Side-chain substitutions in a minibinder directed at NuoE

The surface that the binder covers on bacterial NADH-quinone oxidoreductase subunit NuoE is mostly helical, with a cluster of aromatic side chains bordered by smaller residues and loops. The binder is a helical miniprotein of 87 residues. Nothing here is measured in the laboratory: all structures and outcomes are computed predictions.

Target sequence: MRWADSITKEEWEKIDQVIARYKGRHGVLIPVLKEVQDICGYLPQKVQHRIAEGLNLSSSQVYGVVSFYAFFTLVPRGKYVIRVCLGTACYVRGSKQILDNLQRELDVEVGGITKDRKFSLEAVRCLGACGLAPVMVIGHDTHGMLDPGKAIEIVRSYP

Starting binder sequence: GPEEEYYRKLEKAKRAIIKIMLKERKAKSKEEMLEILRKNKDVKNFLSDEILKLFAAVIYLIISDPGLYKSFLKVFKPEIEYYLKNQ

Backbone model:
């Protein structure tokens, strides 16, 4: 049977281990979120809910801290930050090929900045728009239903 | 251009929030923190009121819990150093 989310069984086990290590301690939400994000690359609602249950926190508190953390992890290095979704739905539909083509066409590696400093390129696990897979976000603009040709065409349309 | 202006406003908002978290630890409630955020023009001019309400609750939670505040300082040390050094 198909697993219902993009978080693997192995990743869930590691997430539960992190939660267990911190359970019963005060003021641990931020380090837990950092370690969990390092495991699976993103913090979808199912993961947030599991953390909330495990740490005896409300889901709204966890959502708020996740949103706050995400706000500060946006480091504007290029004029535009391209974020390509590599979550399971996007990956199955070809987001890796999209990312590979962007790296080649822009002469940039993931985590890097183009020579003209116009774009920073990042890969993320989920952008919260899986119904539009494959997805990338440029700045605040969400672009879905992508293939490699569409993706580079969209990127090149930015002034 | 508009994109450059966006990033400048974003950086100003991030810097302002970092400074508030370091200096405004006396806030006694999330409502008091919300008013602090609303009075800061760099924050208010960038974030919608809905996001300000969310961030006020989060900031208050972090600054009011010594363990969470210590964690914030440790985890966000690179961001703190970056935004306090740069204009």
């Amino acid at each position: 049977m198909r697993w219902a989310d993009s978080i693997t069984k192995e990743e869930w086990e590691k997430i539960d281990q992190v939660i267990a290590r911190y359970k019963g301690r005060h003021g641990v939400l931020i380090p837990v979120l950092k370690e969990v994000q390092d495991i699976c690359g993103y913090l979808p609602q199912k993961v947030q809910h599991r953390i909330a249950e495990g740490l005896n926190l409300s889901s709204s508190q966890v959502y708020g801290v996740v949103s706050f953390y995400a706000f500060f992890t946006l480091v504007p290095r290029g004029k535009y930050v391209i974020r390509v979704c590599l979550g399971t739905a996007c990956y199955v539909r070809g987001s890796k090929q999209i990312l590979d083509n962007l790296q080649r066409e822009l002469d940039v590696e993931v985590g890097g900045i183009t020579k003209d400093r116009k774009f920073s390129l990042e890969a993320v696990r989920c952008l919260g728009a899986c119904g539009l897979a494959p997805v990338m976000v440029i700045g605040h603009d969400t672009h879905g239903m992508l293939d490699p040709g569409k993706a580079i065409e969209i990127v090149r349309s930015y002034p | 251009g508009p994109e450059e202006e966006y990033y400048r406003k974003l950086e100003k908002a991030k810097r302002a929030i970092i400074k508030i978290m370091l200096k405004e630890r006396k806030a006694k409630s999330k409502e008091e923190m919300l008013e602090i955020l609303r009075k800061n023009k760099d924050v208010k001019n960038f974030l919608s009121d809905e996001i300000l309400k969310l961030f006020a609750a989060v900031i208050y939670l972090i600054i009011s819990d010594p363990g969470l505040y210590k964690s914030f300082l440790k985890v966000f040390k690179p961001e703190i150093e970056y935004y306090l050094k740069n204009q």

In the starting model, binder helix 1 lies across target F68, F71 and F72 and reaches target P76. Helix 4 covers the target from Q61 to F71, while helix 5 meets target G27, I30, P31 and K34 as well as the aromatic cluster. Each variant is made from and compared with the current lead, initially this starting design.

With F55→V, the predicted association of the binder with the target deteriorates. Binder F55, in helix 4, rests against target F68 and F71, and valine probably lacks the reach to bridge these rings. The variant cannot be placed reliably on the target, so its contacts are unknown, and it is set aside.

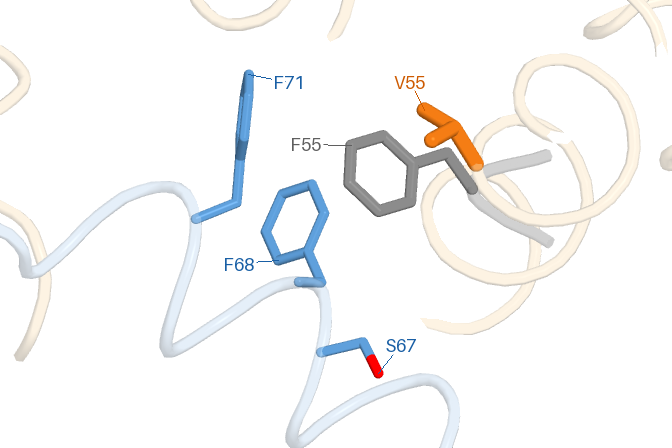
F55→V beside target S67, F68 and F71, with the old side chain in gray, the new one in orange and target residues in blue. Dashes in these pictures mark polar contacts in a single prediction; a bond that most other predictions lack is treated as absent in the text.

S71→M is predicted to weaken binding and is not kept. Binder S71, in helix 5, forms a hydrogen bond to the backbone of target G27 and sits against target P31. Methionine lacks the hydroxyl and may be too long for so close an approach, although the variant yields no dependable arrangement to confirm this.

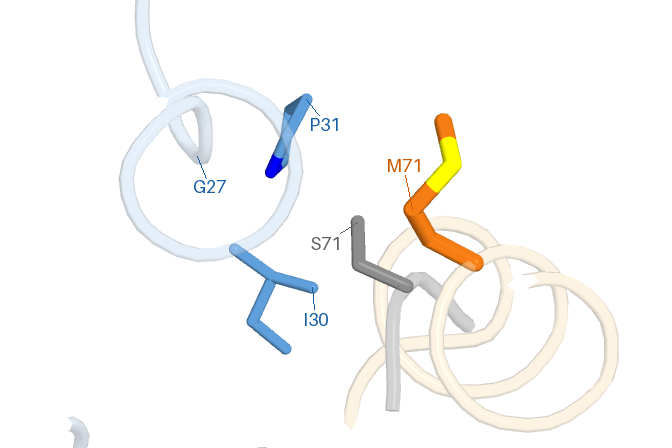
S71→M with target G27, I30 and P31.

For P2→Y together with G67→D, the computed effect on binding is favorable. Binder position 2, in helix 1, makes no lasting target contact before or after. In helix 5, glycine only grazes target G27, whereas aspartate lies against target H26, a plausible polar partner. Binder Y7 also gains a hydrogen bond to the backbone of target R77. Neither substitution is tested alone, so the gain belongs to the pair, and both enter the current lead.

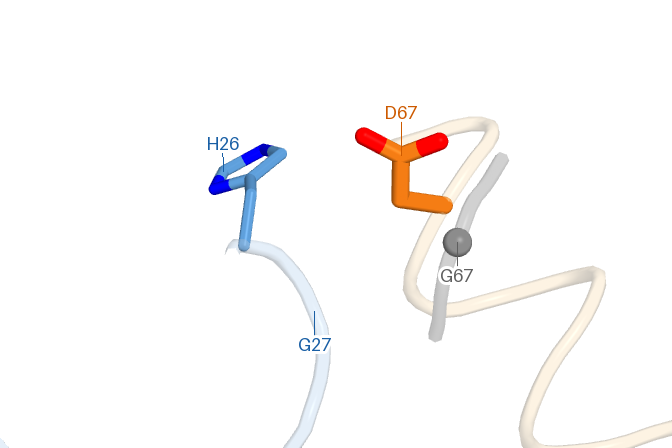
G67→D with target H26 and G27.

After F55→I, modelled target engagement is reduced relative to the current lead, in which binder F55 contacts target S67, F68 and F71. The variant has no trustworthy placement and is dropped. Isoleucine is strongly hydrophobic, which suggests that this site also depends on the size or flat shape of the ring.

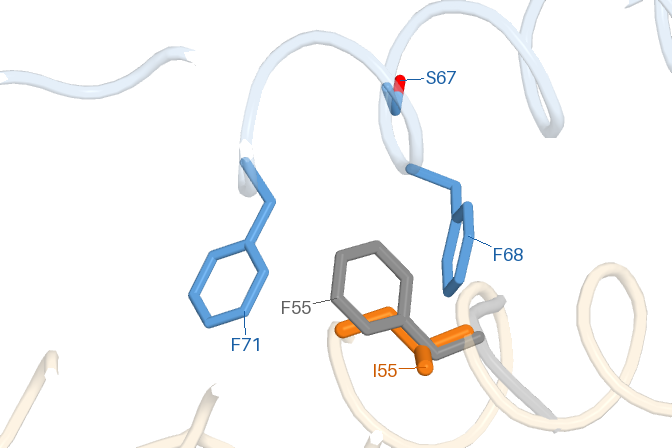
F55→I with target S67, F68 and F71, the variant superimposed on the earlier design's pose.

With L47→F and F55→I combined, the predicted association again deteriorates. Binder position 47, in a loop, touches target F71 as either residue, but I55 holds none of the contacts of F55. Binder Y7 loses target P76 and R77, and the hydrogen bond from binder K14 moves from the backbone of target L74 to that of F71. A ring added nearby apparently cannot replace the one removed, and neither substitution is kept.

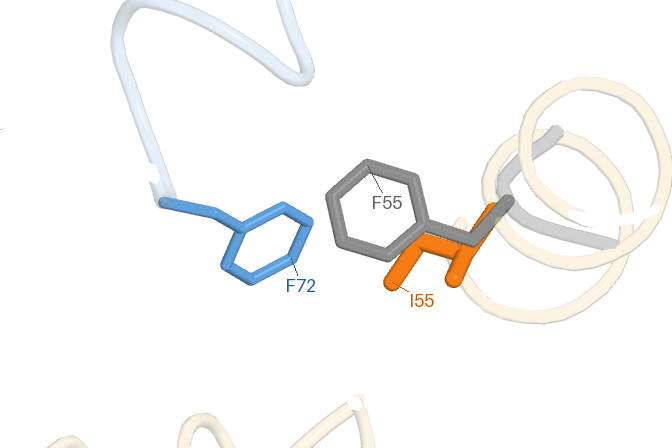
F55→I with target F72, the old binder superimposed on the new pose.

F55→H with I59→L is predicted to weaken binding greatly, and the pair is discarded. Both original helix 4 residues contact target F68. Histidine offers a smaller, more polar ring and leucine branches differently, so either could disturb this nonpolar fit. Their contributions cannot be separated, and the position of the variant on the target is uncertain.

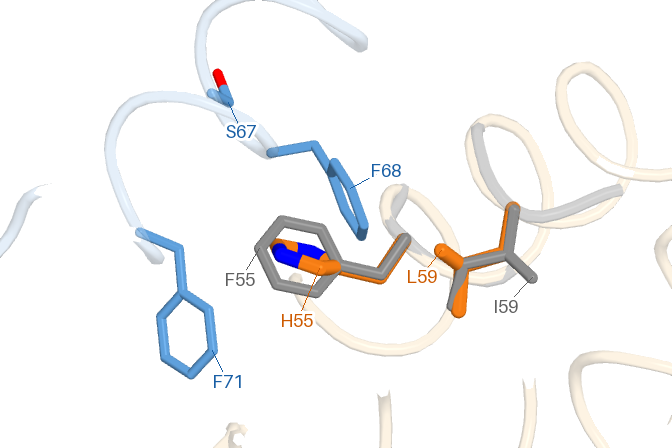
F55→H and I59→L with target S67, F68 and F71, the variant superimposed on the earlier design's pose.

The computed effect of F55→L is unfavorable. Leucine merely brushes target F68, where phenylalanine spans target S67, F68 and F71. Binder I17 also loses target F68, and binder F46 loses target F71. Since valine, isoleucine and leucine all fall short, the broad aromatic face is the likely requirement, and F55 stays.

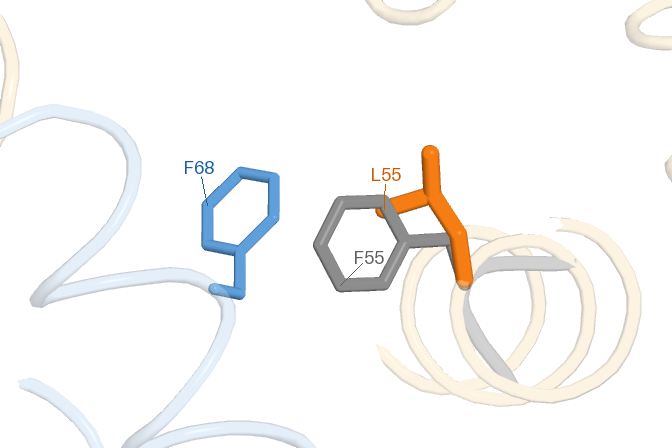
F55→L with target F68, the old binder superimposed on the new pose.

After E79→K, modelled target engagement improves on the current lead. Glutamate at this helix 5 position has no persistent target contact, while lysine lies against target F72. Its longer hydrocarbon stem and positive charge may both suit an aromatic ring. The substitution is carried forward, although binder Y7 loses its hydrogen bond to target R77 and binder D65 its contact with target H26.

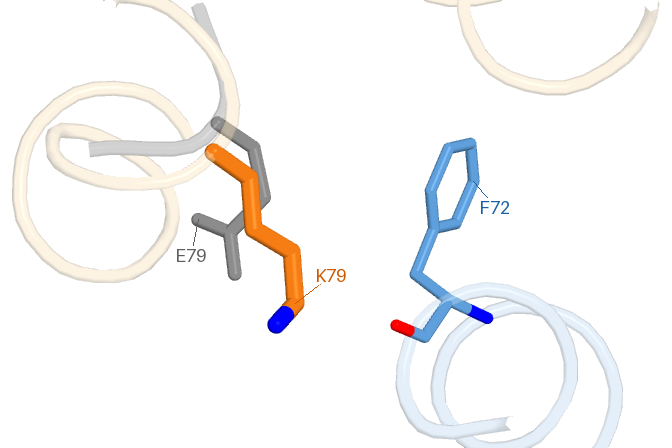
E79→K with target F72.

With K14→W, the predicted association deteriorates sharply. Binder K14, in helix 1, lies along target F71 and F72 and donates a hydrogen bond to the backbone of target L74. Tryptophan keeps both ring contacts and bonds to the backbone of target V75 instead. Elsewhere, however, binder Y7 and L47 lose target P76 and F71, respectively, and binder S71 loses its hydrogen bond. The bulky indole may fit locally at the expense of the wider interface, and it is not adopted.

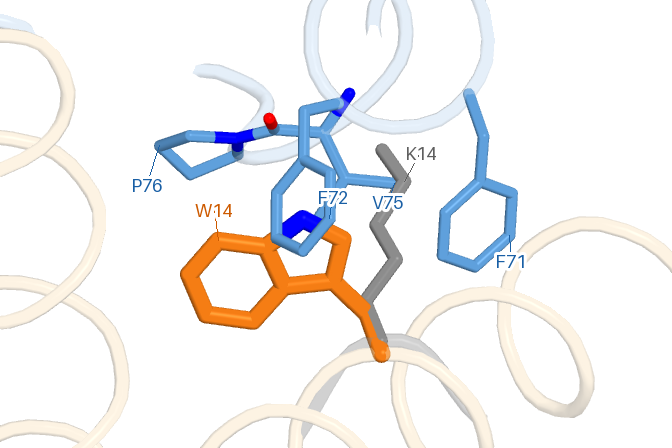
K14→W with target F71, F72, V75 and P76, the old binder superimposed on the new pose.

A13→I with L47→Q leaves predicted binding essentially unchanged. Isoleucine in helix 1 makes fuller contact with target F71 than alanine does, while glutamine gives up the loop's contact with that ring. Binder I17 also loses target F68 and F71. Gains and losses may offset one another, and the current lead stands.

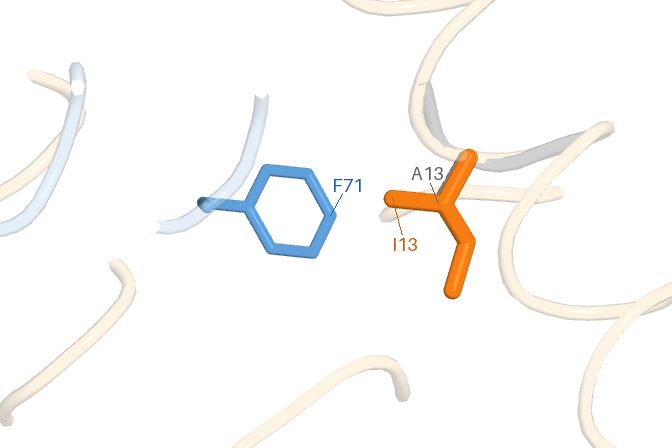
A13→I with target F71, the old binder superimposed on the new pose.

The computed effect of L68→W is strongly favorable. Leucine in helix 5 touches target G27 and I30, whereas tryptophan reaches target G27, L29 and V65, linking two segments of the target chain. Binder F76 gains contact with target I30 and F68, and binder D65 regains target H26. The indole plausibly fills nonpolar space that leucine leaves open and helps seat the helix. This variant becomes the current lead.

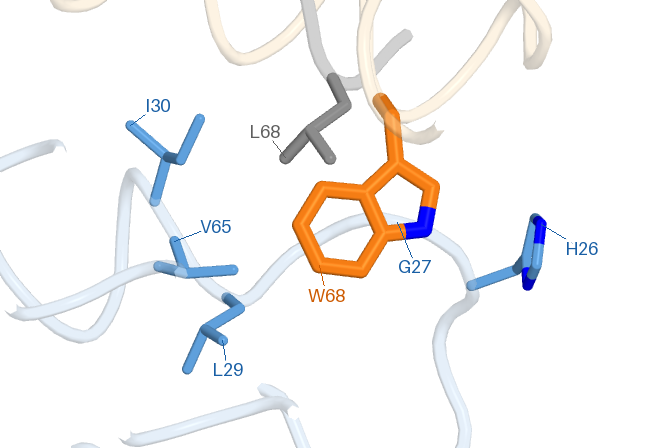
L68→W with target H26, G27, L29, I30 and V65.

After K79→I, modelled target engagement is comparable to that of the current lead, which keeps lysine. Both side chains rest on target F72. A positive charge therefore seems dispensable, and the earlier gain at this position more likely reflects nonpolar contact or the removal of glutamate.

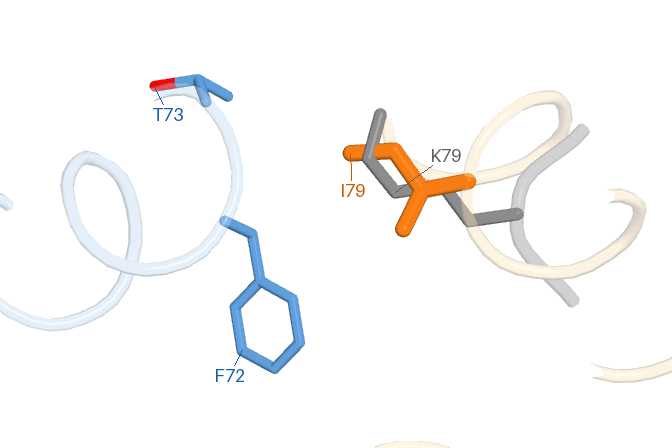
K79→I with target F72 and T73.

With S71→V, the predicted association deteriorates severely. Valine loses the hydrogen bond to the backbone of target G27 and only skims target G27, I30 and P31. The binder shifts, and its Y7, L61 and I62 lose target P76, Q61 and I30, respectively. Taken with the methionine result, this points to a need for a small hydrogen-bonding side chain, and serine is retained.

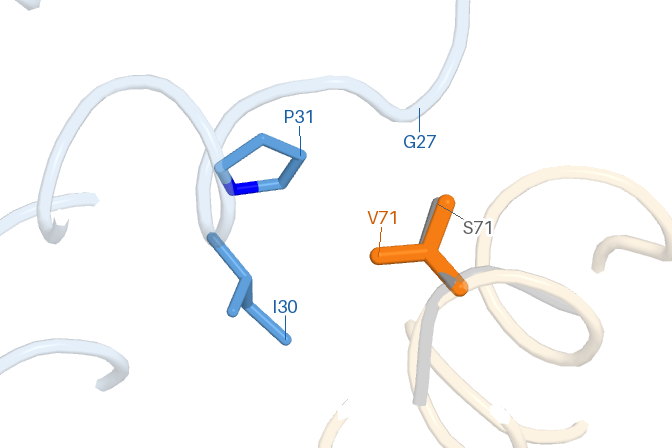
S71→V with target G27, I30 and P31, the old binder superimposed on the new pose.

K14→D with D67→I is predicted to weaken binding. Aspartate at binder position 14 keeps target F72 but exchanges F71 for V75, while isoleucine at position 67 still meets target H26. Binder E11 gains a salt bridge with target R117, yet binder F76 loses target I30 and F68. A short carboxylate may cover the rings poorly, or isoleucine may suit the histidine less well. Neither is isolated, and neither is kept.

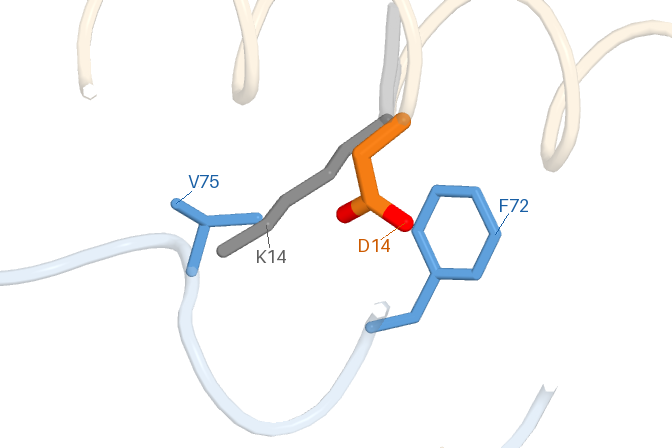
K14→D with target F72 and V75, the old binder superimposed on the new pose.

The computed effect of L10→P is neutral, and the current lead is unchanged. Leucine in helix 1 contacts target F71, which proline scarcely reaches, so this contact appears to contribute little. Proline usually disrupts helices, and the contacts do not explain why it is tolerated here.

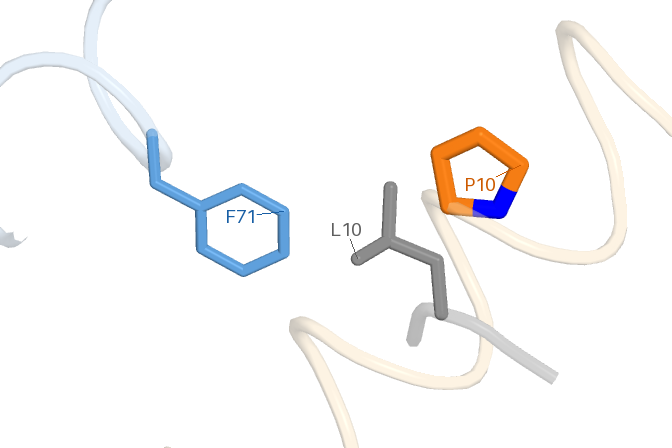
L10→P with target F71.

After V58→A, modelled target engagement remains similar to that of the current lead. Alanine in helix 4 preserves the contacts with target G64 and V65 but loses F68, while binder L54 gains target Y63 and S67. A methyl group may suffice where the target's glycine lets the helices approach closely. With no clear gain, valine stays.

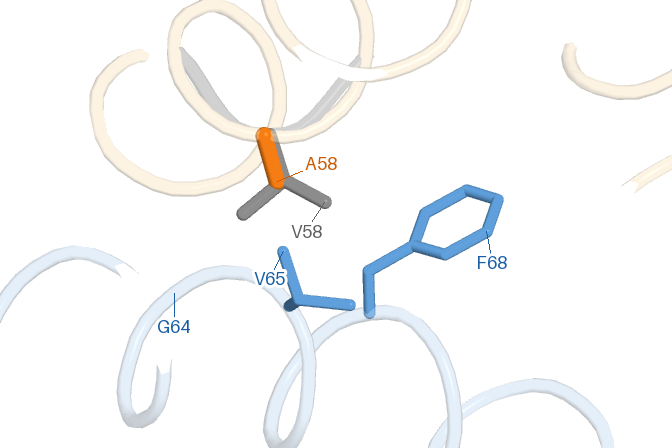
V58→A with target G64, V65 and F68, the old binder superimposed on the new pose.

With F76→N, the predicted association deteriorates greatly. Binder F76, in helix 5, sits among target I30, F68, Y69 and F72. Asparagine retains only Y69, to which it forms a hydrogen bond, and binder F55, L61 and I62 also lose contacts. The polar bond seems a poor exchange for broad hydrophobic burial, and the variant is dropped.

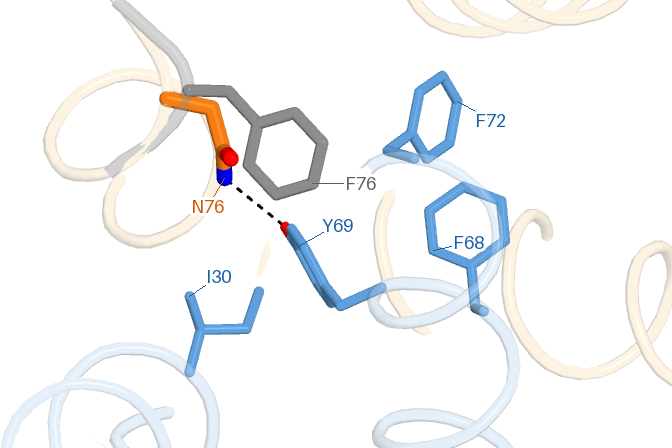
F76→N with target I30, F68, Y69 and F72.

M21→Y is predicted to weaken binding severely and is not carried forward. Methionine in helix 1 reaches target F68, whereas tyrosine makes no sustained target contact. Target F68 also loses binder F76, although it gains the binder's own F72. A flexible side chain may fit here where a rigid ring cannot.

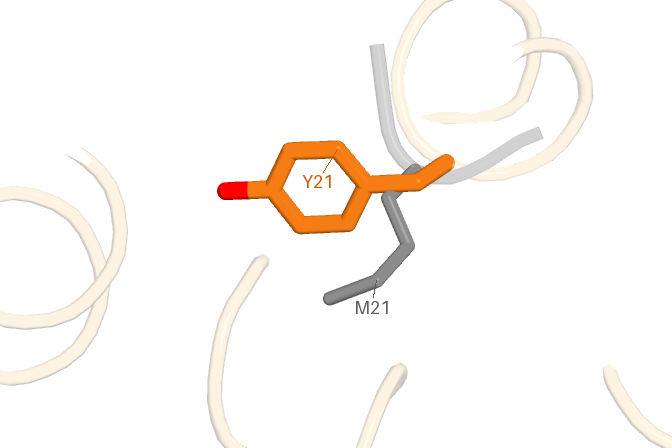
M21→Y, the old binder superimposed on the new pose, with no target residue near enough to be drawn.

The best design overall carries P2→Y, G67→D, L68→W and E79→K. It is predicted to bind far better than the starting design, and its interface is modelled with confidence.

Final binder sequence: GYEEEYYRKLEKAKRAIIKIMLKERKAKSKEEMLEILRKNKDVKNFLSDEILKLFAAVIYLIISDPDWYKSFLKVFKPKIEYYLKNQ

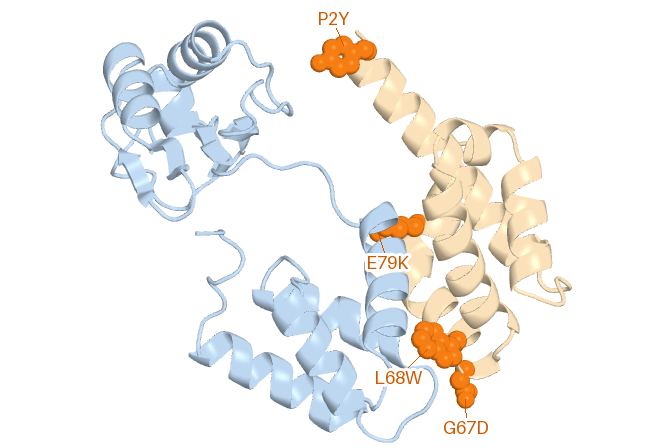
The final complex, with the target in pale blue, the binder in pale orange and the side chains that differ from the start as orange spheres.

The predictions favor a binder that surrounds target F68, F71 and F72 with closely fitted nonpolar surface. On the binder, this means phenylalanine at positions 55 and 76, a flexible methionine at 21 and probably a long, slender lysine at 14, with lysine or isoleucine preferred to glutamate at 79. Near target G27, they favor a large tryptophan at binder position 68 and a small, hydrogen-bonding serine at 71. Aspartate at binder position 67 has support only in combination with tyrosine at 2.

Binder positions 10 and 58 tolerate the substitutions tried, as do 13 and 47 when changed together. The predictions argue against removing the ring from binder position 55 or 76, placing a larger nonpolar residue at 71, or introducing a bulky aromatic at 14 or 21. Added bulk appears to help on this surface when it reaches new target residues while leaving the surrounding interface in place.